Q: What surface of the target does this binder cover?

A: It covers a mostly helical stretch and adjoining loops near the C-terminus of a bacterial cupin domain protein, where hydrophobic side chains lie among charged ones. All structures and binding outcomes here are computed, not measured.

Q: The target is: MSNKVRFLKFSDFNWEGVEVKQYKDERNTWLNVSRRVIVGKSGENTKFHVRYFEIAPGGYSTLEKHRHEHVVICVRGNGLAVAGDDVYEMNFMDVIYIGSNVPHQFINQSDEPFGFICIVDAKRDKPKLLKRSEIFELLKSEKVSKVVRIPETYPIQV

The starting 94-residue minibinder is: MSEEEKAEKQMDKFMELVKDKNFKEAAKVLKKSKKPEHAYSVAKNFAQLNYPGHPKLKEIQLKFEKGEIGSKEAAKLLAEAMKEVKEEEKKEKQ

Modelled complex:
């Protein structure tokens, strides 16, 4: 197999040879999310990873922050992006850039799957959960407070 | 002061009272609230952060989700219930 060229056929929100994985090992902070690493874990020599995440209806990603940046492109259904102190509707081909240490969460309030491509650094820091004080600051935004999903099992950070 | 400025000031006061766990005074501020949906959202999230899984708080949230009560009433009930839960914790520590 050549590490210089990789072509992946798309079919029904899967890519040939790409495994569907559970979003995270812990289950305390998110609901109904799967992930696929399209580019970056199959012998490619790249400085970035291209991933696909899919959130089932009512699901949400972890409310978190990290130093590495995201570029996120909606390619299936629709959903919400909480980023900083605002909320963005993500529809087909909408793009959101999320800079370093911006608190964020993706949320599916629809009755269809919400799927997006995410581009990140290959070498990147581990995400951090928000501290209680950081969550309090988020809740000052009326838009964020209405949609943000903080499950009962979310570990309190002091 | 405009009506918008008054509403923002009321919400700031509510937020600070909830942050300080002064739920008695937080409930009083809600009587004249001009942003009941925001107040409910704050009260709901803070209830989950401070008292995760508490049945008194979950019951109120469920009534709101079912449409049995509005956001203003739900926010008030949550603030009052958090006051009660706080008193329960105080007694248990004695």
């Amino acid at each position: 197999m050549s590490n210089k060229v990789r072509f992946l056929k798309f079919s029904d929100f899967n890519w040939e040879g790409v495994e569907v994985k559970q979003y995270k090992d812990e289950r305390n902070t998110w609901l109904n999310v799967s992930r696929r690493v399209i580019v970056g874990k199959s012998g490619e020599n790249t400085k970035f990873h291209v991933r696909y995440f899919e959130i089932a209806p009512g699901g949400y990603s972890t409310l978190e922050k990290h130093r590495h940046e995201h570029v996120v492109i909606c390619v299936r259904g629709n959903g919400l992006a909480v980023a900083g102190d605002d909320v963005y509707e993500m529809n087909f081909m909408d793009v959101i850039y999320i800079g370093s240490n911006v608190p964020h969460q993706f949320i599916n309030q629809s009755d269809e799957p919400f799927g997006f491509i995410c581009i990140v650094d290959a070498k990147r820091d581990k995400p951090k959960l928000l501290k209680r004080s950081e969550i309090f600051e988020l809740l000052k935004s009326e838009k964020v407070s209405k949609v943000v999903r903080i499950p009962e099992t979310y570990p309190i950070q002091v | 002061m405009s009506e918008e400025e008054k509403a923002e000031k009321q919400m700031d006061k509510f937020m600070e009272l909830v942050k300080d766990k002064n739920f008695k005074e937080a409930a009083k501020v809600l009587k004249k609230s001009k942003k009941p949906e925001h107040a409910y959202s704050v009260a709901k999230n803070f209830a989950q952060l401070n008292y995760p899984g508490h049945p008194k708080l979950k019951e109120i949230q469920l009534k709101f989700e079912k449409g049995e009560i509005g956001s203003k009433e739900a926010a008030k009930l949550l603030a009052e219930a958090m006051k009660e839960v706080k008193e329960e914790e105080k007694k248990e520590k004695q």

Each design edits the incumbent, the best so far. Binder loop residue K35 grazes target E142. What is the expected outcome of K35→Y?

A: Probably much weaker binding. No reliable binding pose emerges, which so slight a contact does not explain.

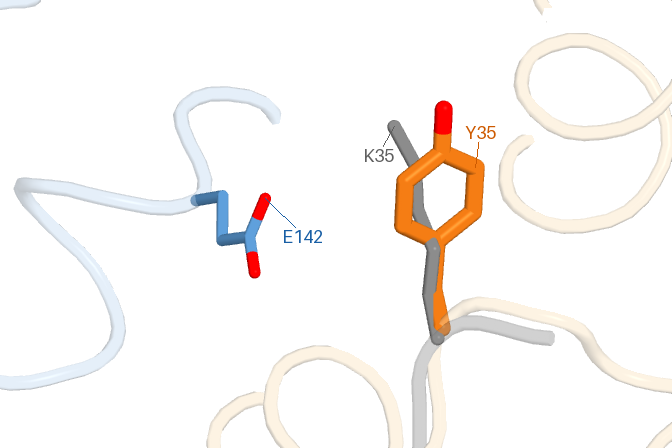
K35→Y near target E142, with the old side chain gray, the new one orange and target residues blue. Only one of the repeated predictions is pictured each time, with dashes for its possible hydrogen bonds; the text follows the consensus of the predictions, so the two can differ.

Q: Suppose H38→R replaces the helix 3 histidine that hydrogen-bonds to target L139's backbone and rests against K140 and E142. Is the binder poorer?

A: Yes, far poorer in the prediction, with no dependable pose. Arginine may be too long to reproduce that fit.

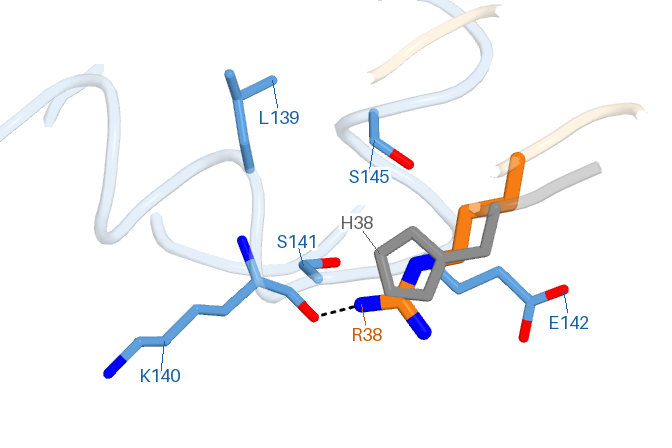
H38→R with target L139, K140 and E142.

Q: Binder loop residue K21 sits near target R132, another positive charge. Is K21→A a gain or a loss?

A: Seemingly neither; a predicted wash, so it is not kept. Alanine makes no lasting contact, and binder E37 stops packing against target K146. The repulsion apparently costs little.

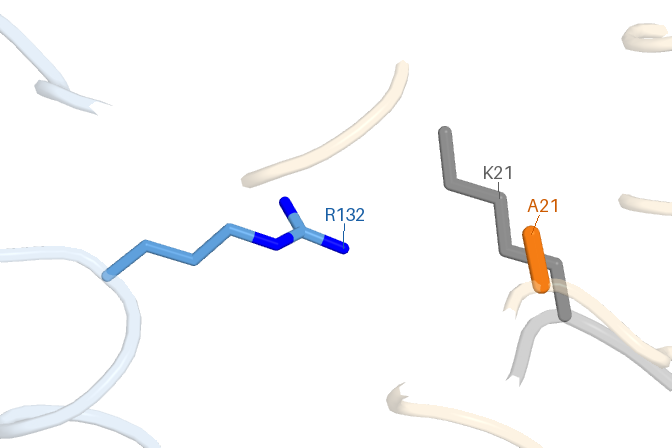
K21→A near target R132.

Q: What is expected of H38→E + Q48→N + K58→H? Binder H38 and Q48 bond to the backbones of target L139 and I150 respectively, and K58, in helix 4, forms a salt bridge with target E152.

A: Probably unchanged binding, so the incumbent stays. The pose shifts: E38 pairs with target K146, N48 keeps the I150 bond and H58 hydrogen-bonds to E152, while binder M15 leaves target F136 and L139. Gains and losses may cancel.

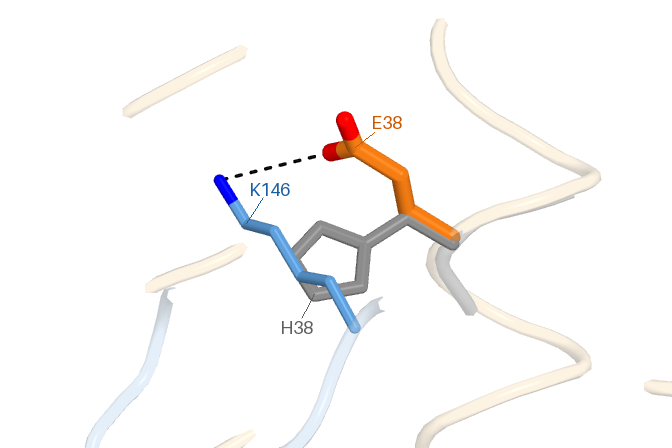
H38→E with target K146, the old binder overlaid on the new pose.

Q: Suppose M15→E + K21→N + F46→Y. M15, in helix 1, lies against target F136, L139 and K140; K21 is near R132; and F46, in helix 3, meets F136. Does binding suffer?

A: Yes, heavily, by prediction, and no convincing pose remains. Adding charge and polarity against hydrophobic side chains is a plausible cause, though no single edit can be blamed.

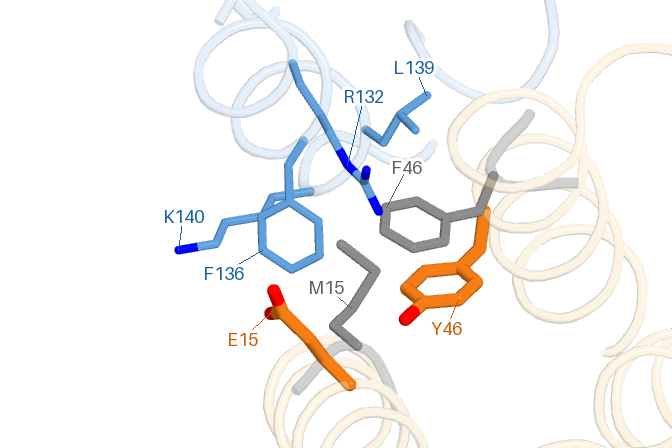
M15→E + F46→Y overlaid on the earlier pose, with target F136, L139 and K140.

Q: V18, in binder helix 1, has no persistent target contact. Is V18→I a gain or a loss?

A: A large predicted gain, and this becomes the incumbent. I18 reaches target F136, so the extra carbon probably fills a hydrophobic gap.

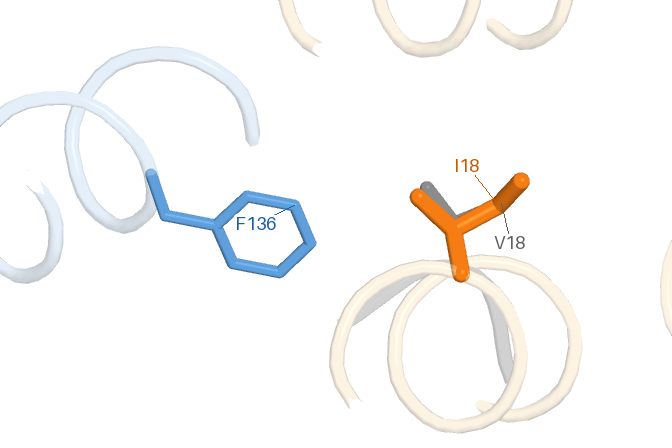
V18→I with target F136.

Q: What is the expected outcome of F46→I, replacing the binder ring that leans on target F136?

A: Probably improved binding, and the edit carries forward. I46 touches both F136 and L139 of the target, although binder I18 eases off F136. A branched side chain may fit this patch better than a ring.

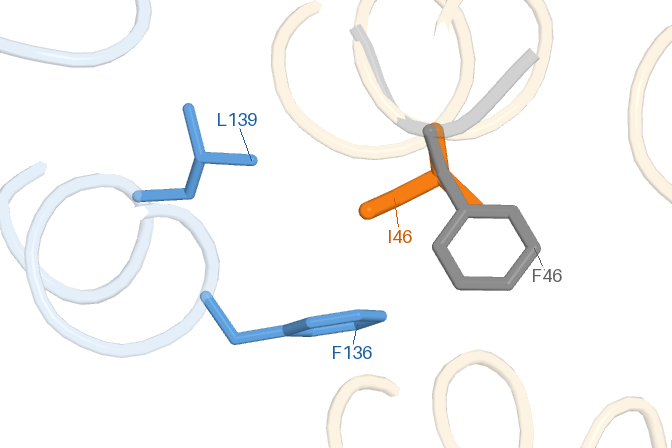
F46→I with target F136 and L139.

Q: Suppose E37→D + S41→G + Q61→R. In helix 3, E37 pairs with target K146 near the like-charged E142, and S41 contacts target S145 and K146. Q61, in helix 4, has no steady partner. Is the binder poorer?

A: No, it is predicted to be better, and all three edits stay. D37 loses the salt bridge and remains near E142, G41 only brushes S145, and R61 finds no partner. Binder H38 and Q48 gain packing on target S141 and P151 respectively. Smaller side chains may let helix 3 settle closer, but the edits' contributions are not separated.

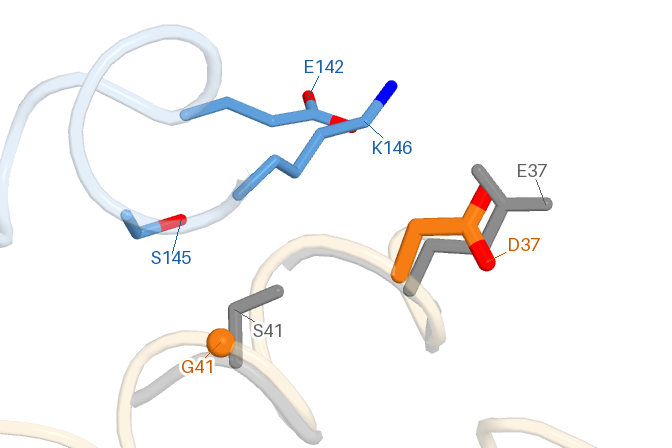
E37→D + S41→G with target E142, S145 and K146.

Q: Binder H38 now nestles against target K140, S141 and E142, still bonded to L139's backbone. Is H38→E alone a gain or a loss?

A: A large predicted loss, without a trustworthy pose. Glutamate cannot donate the hydrogen bond that histidine probably supplies. It is tolerated in the earlier combination, but with different surrounding residues and a shifted pose.

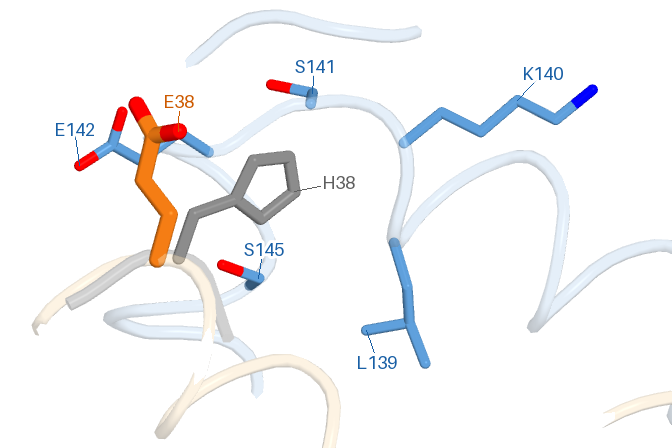
H38→E overlaid on the earlier pose, with target L139, K140, S141 and E142.

Q: What is expected of I18→E + L49→A + K58→N? I18 and K58 now only skim target F136 and E152 respectively, while L49, in helix 3, presses on target I135 and I156.

A: Probably greatly diminished binding, with no clear pose. Trimming the leucine and placing a charge near F136 could each undermine hydrophobic packing, though the cause is not isolated.

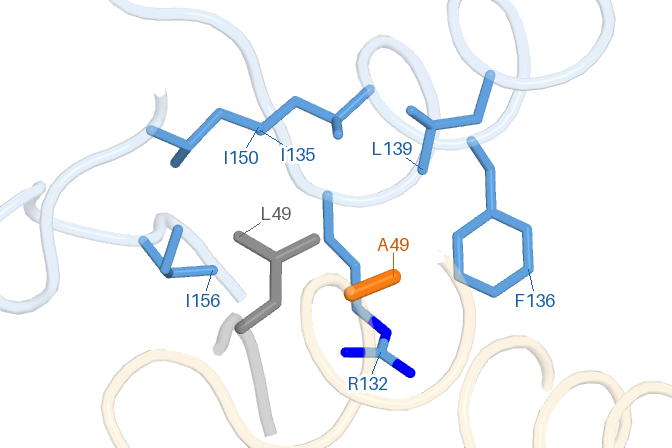
L49→A overlaid on the earlier pose, with target I135 and I156.

Q: Suppose M15→L + K44→R + N50→M. M15 contacts target L139 and K140; in helix 3, K44 grazes target S145 and K146, and N50 hydrogen-bonds to target R132. Does binding weaken?

A: Yes, sharply, as modelled. R44 bonds to S145's backbone, but L15 loses L139, M50 loses R132, and binder L49 leaves target I156. Together these losses likely outweigh the new bond.

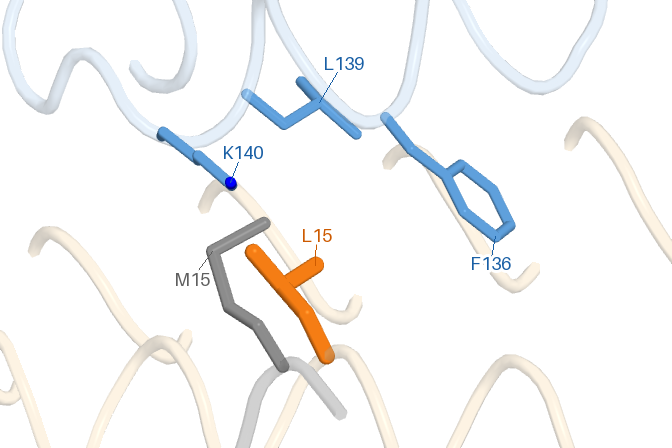
M15→L with target F136, L139 and K140.

Q: Binder D37 sits near target E142. Is the reversal D37→E a gain or a loss?

A: Seemingly neither in predicted binding, so D37 stays. The salt bridge to target K146 returns, with E142 still close. This suggests that the shorter acid does not by itself explain the earlier combined gain.

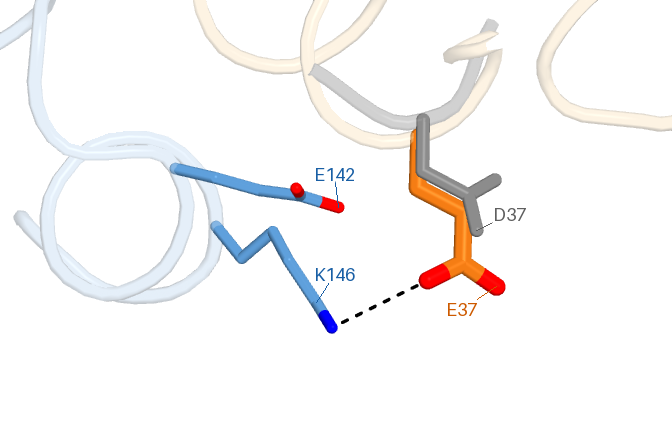
D37→E with target E142 and K146.

Q: Binder Q48 lies against target P151 and E152. What is the expected outcome of Q48→F?

A: Probably much weaker binding. F48 keeps only E152, and binder N45 loses its bond to target S145's backbone, though binder R61 gains a salt bridge to E152. The bulky ring may unsettle the fit along this loop.

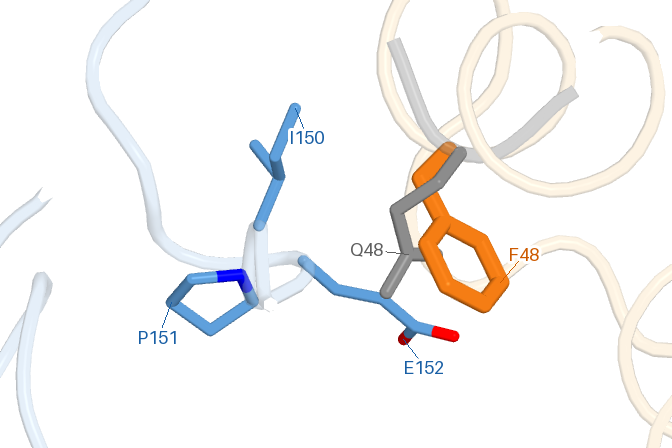
Q48→F with target I150, P151 and E152.

Q: Suppose H38→M, at the binder position holding target L139 through E142. Is the binder poorer?

A: Yes, much poorer by prediction, with no credible pose. Methionine offers similar bulk but cannot donate a side-chain hydrogen bond, suggesting that filling the space is not enough.

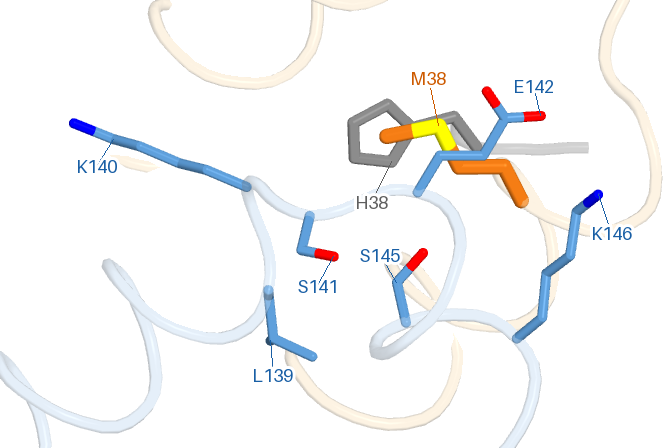
H38→M with target L139, K140, S141 and E142.

Q: V42, in binder helix 3, sits against target L139. Is V42→T a gain or a loss?

A: A predicted loss. T42 makes only glancing contact with target L139 and S145. Its shape resembles valine's, but a hydroxyl probably suits the leucine less than a methyl does.

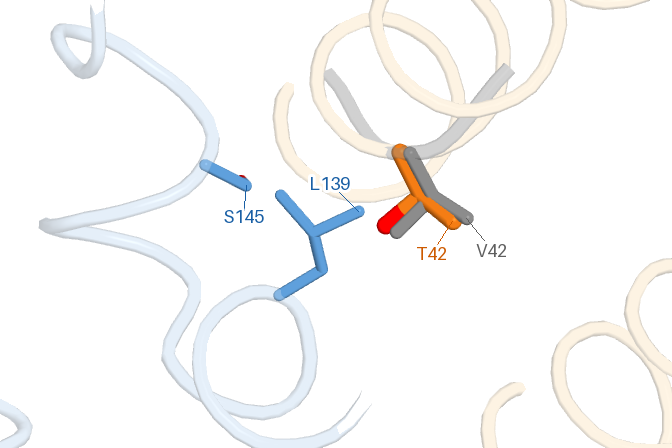
V42→T with target L139 and S145.

Q: N45, in the same helix, touches target L139 and hydrogen-bonds to S145's backbone. What is expected of N45→L?

A: Probably greatly diminished binding. L45 contacts target L139 and I150 but gives up the bond, and binder Q48 leaves target P151. Added hydrophobic contact apparently cannot replace that polar anchor.

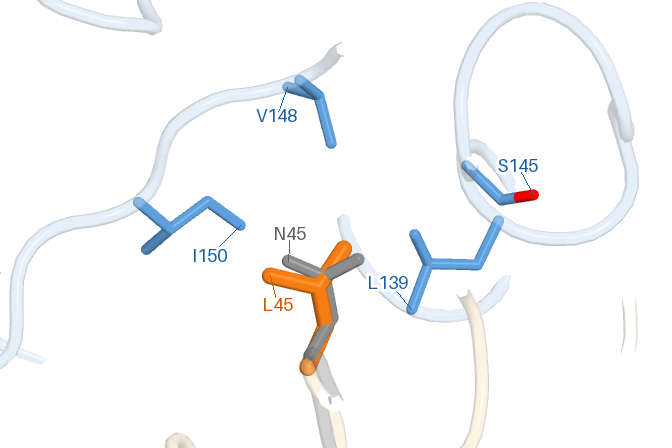
N45→L with target L139, S145 and I150.

Q: Which design is best overall?

A: The one carrying V18→I + E37→D + S41→G + F46→I + Q61→R. It is predicted to bind far better than the start, with a confidently modelled interface.

Its sequence is: MSEEEKAEKQMDKFMELIKDKNFKEAAKVLKKSKKPDHAYGVAKNIAQLNYPGHPKLKEIRLKFEKGEIGSKEAAKLLAEAMKEVKEEEKKEKQ

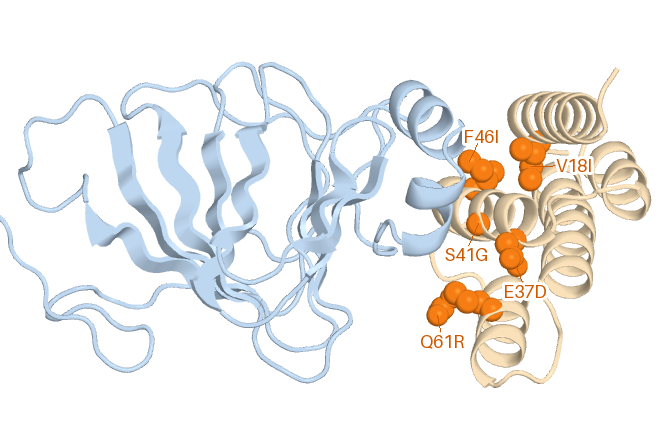
The final complex, with the target pale blue, the binder pale orange and side chains that differ from the start as orange spheres.

Q: What does this target want from a binder?

A: The predictions favor hydrophobic cover for target I135, F136, L139 and I156, supplied by binder M15, V42, I46 and L49, with I18 alongside. Around that patch they favor polar side chains: binder H38 and N45 bonding to the target backbone, N50 reaching target R132, and Q48 against target P151 and E152. Support for M15, L49, N50 and the small G41 comes only from contacts and combined edits.

They give little reward for a salt bridge at binder position 37 or for removing the charge at 21. In this pose they disfavor replacing H38, trading N45 or Q48 for hydrophobic bulk, and adding polarity at 42. Tyrosine at 35 also fares badly, for reasons the contacts leave open.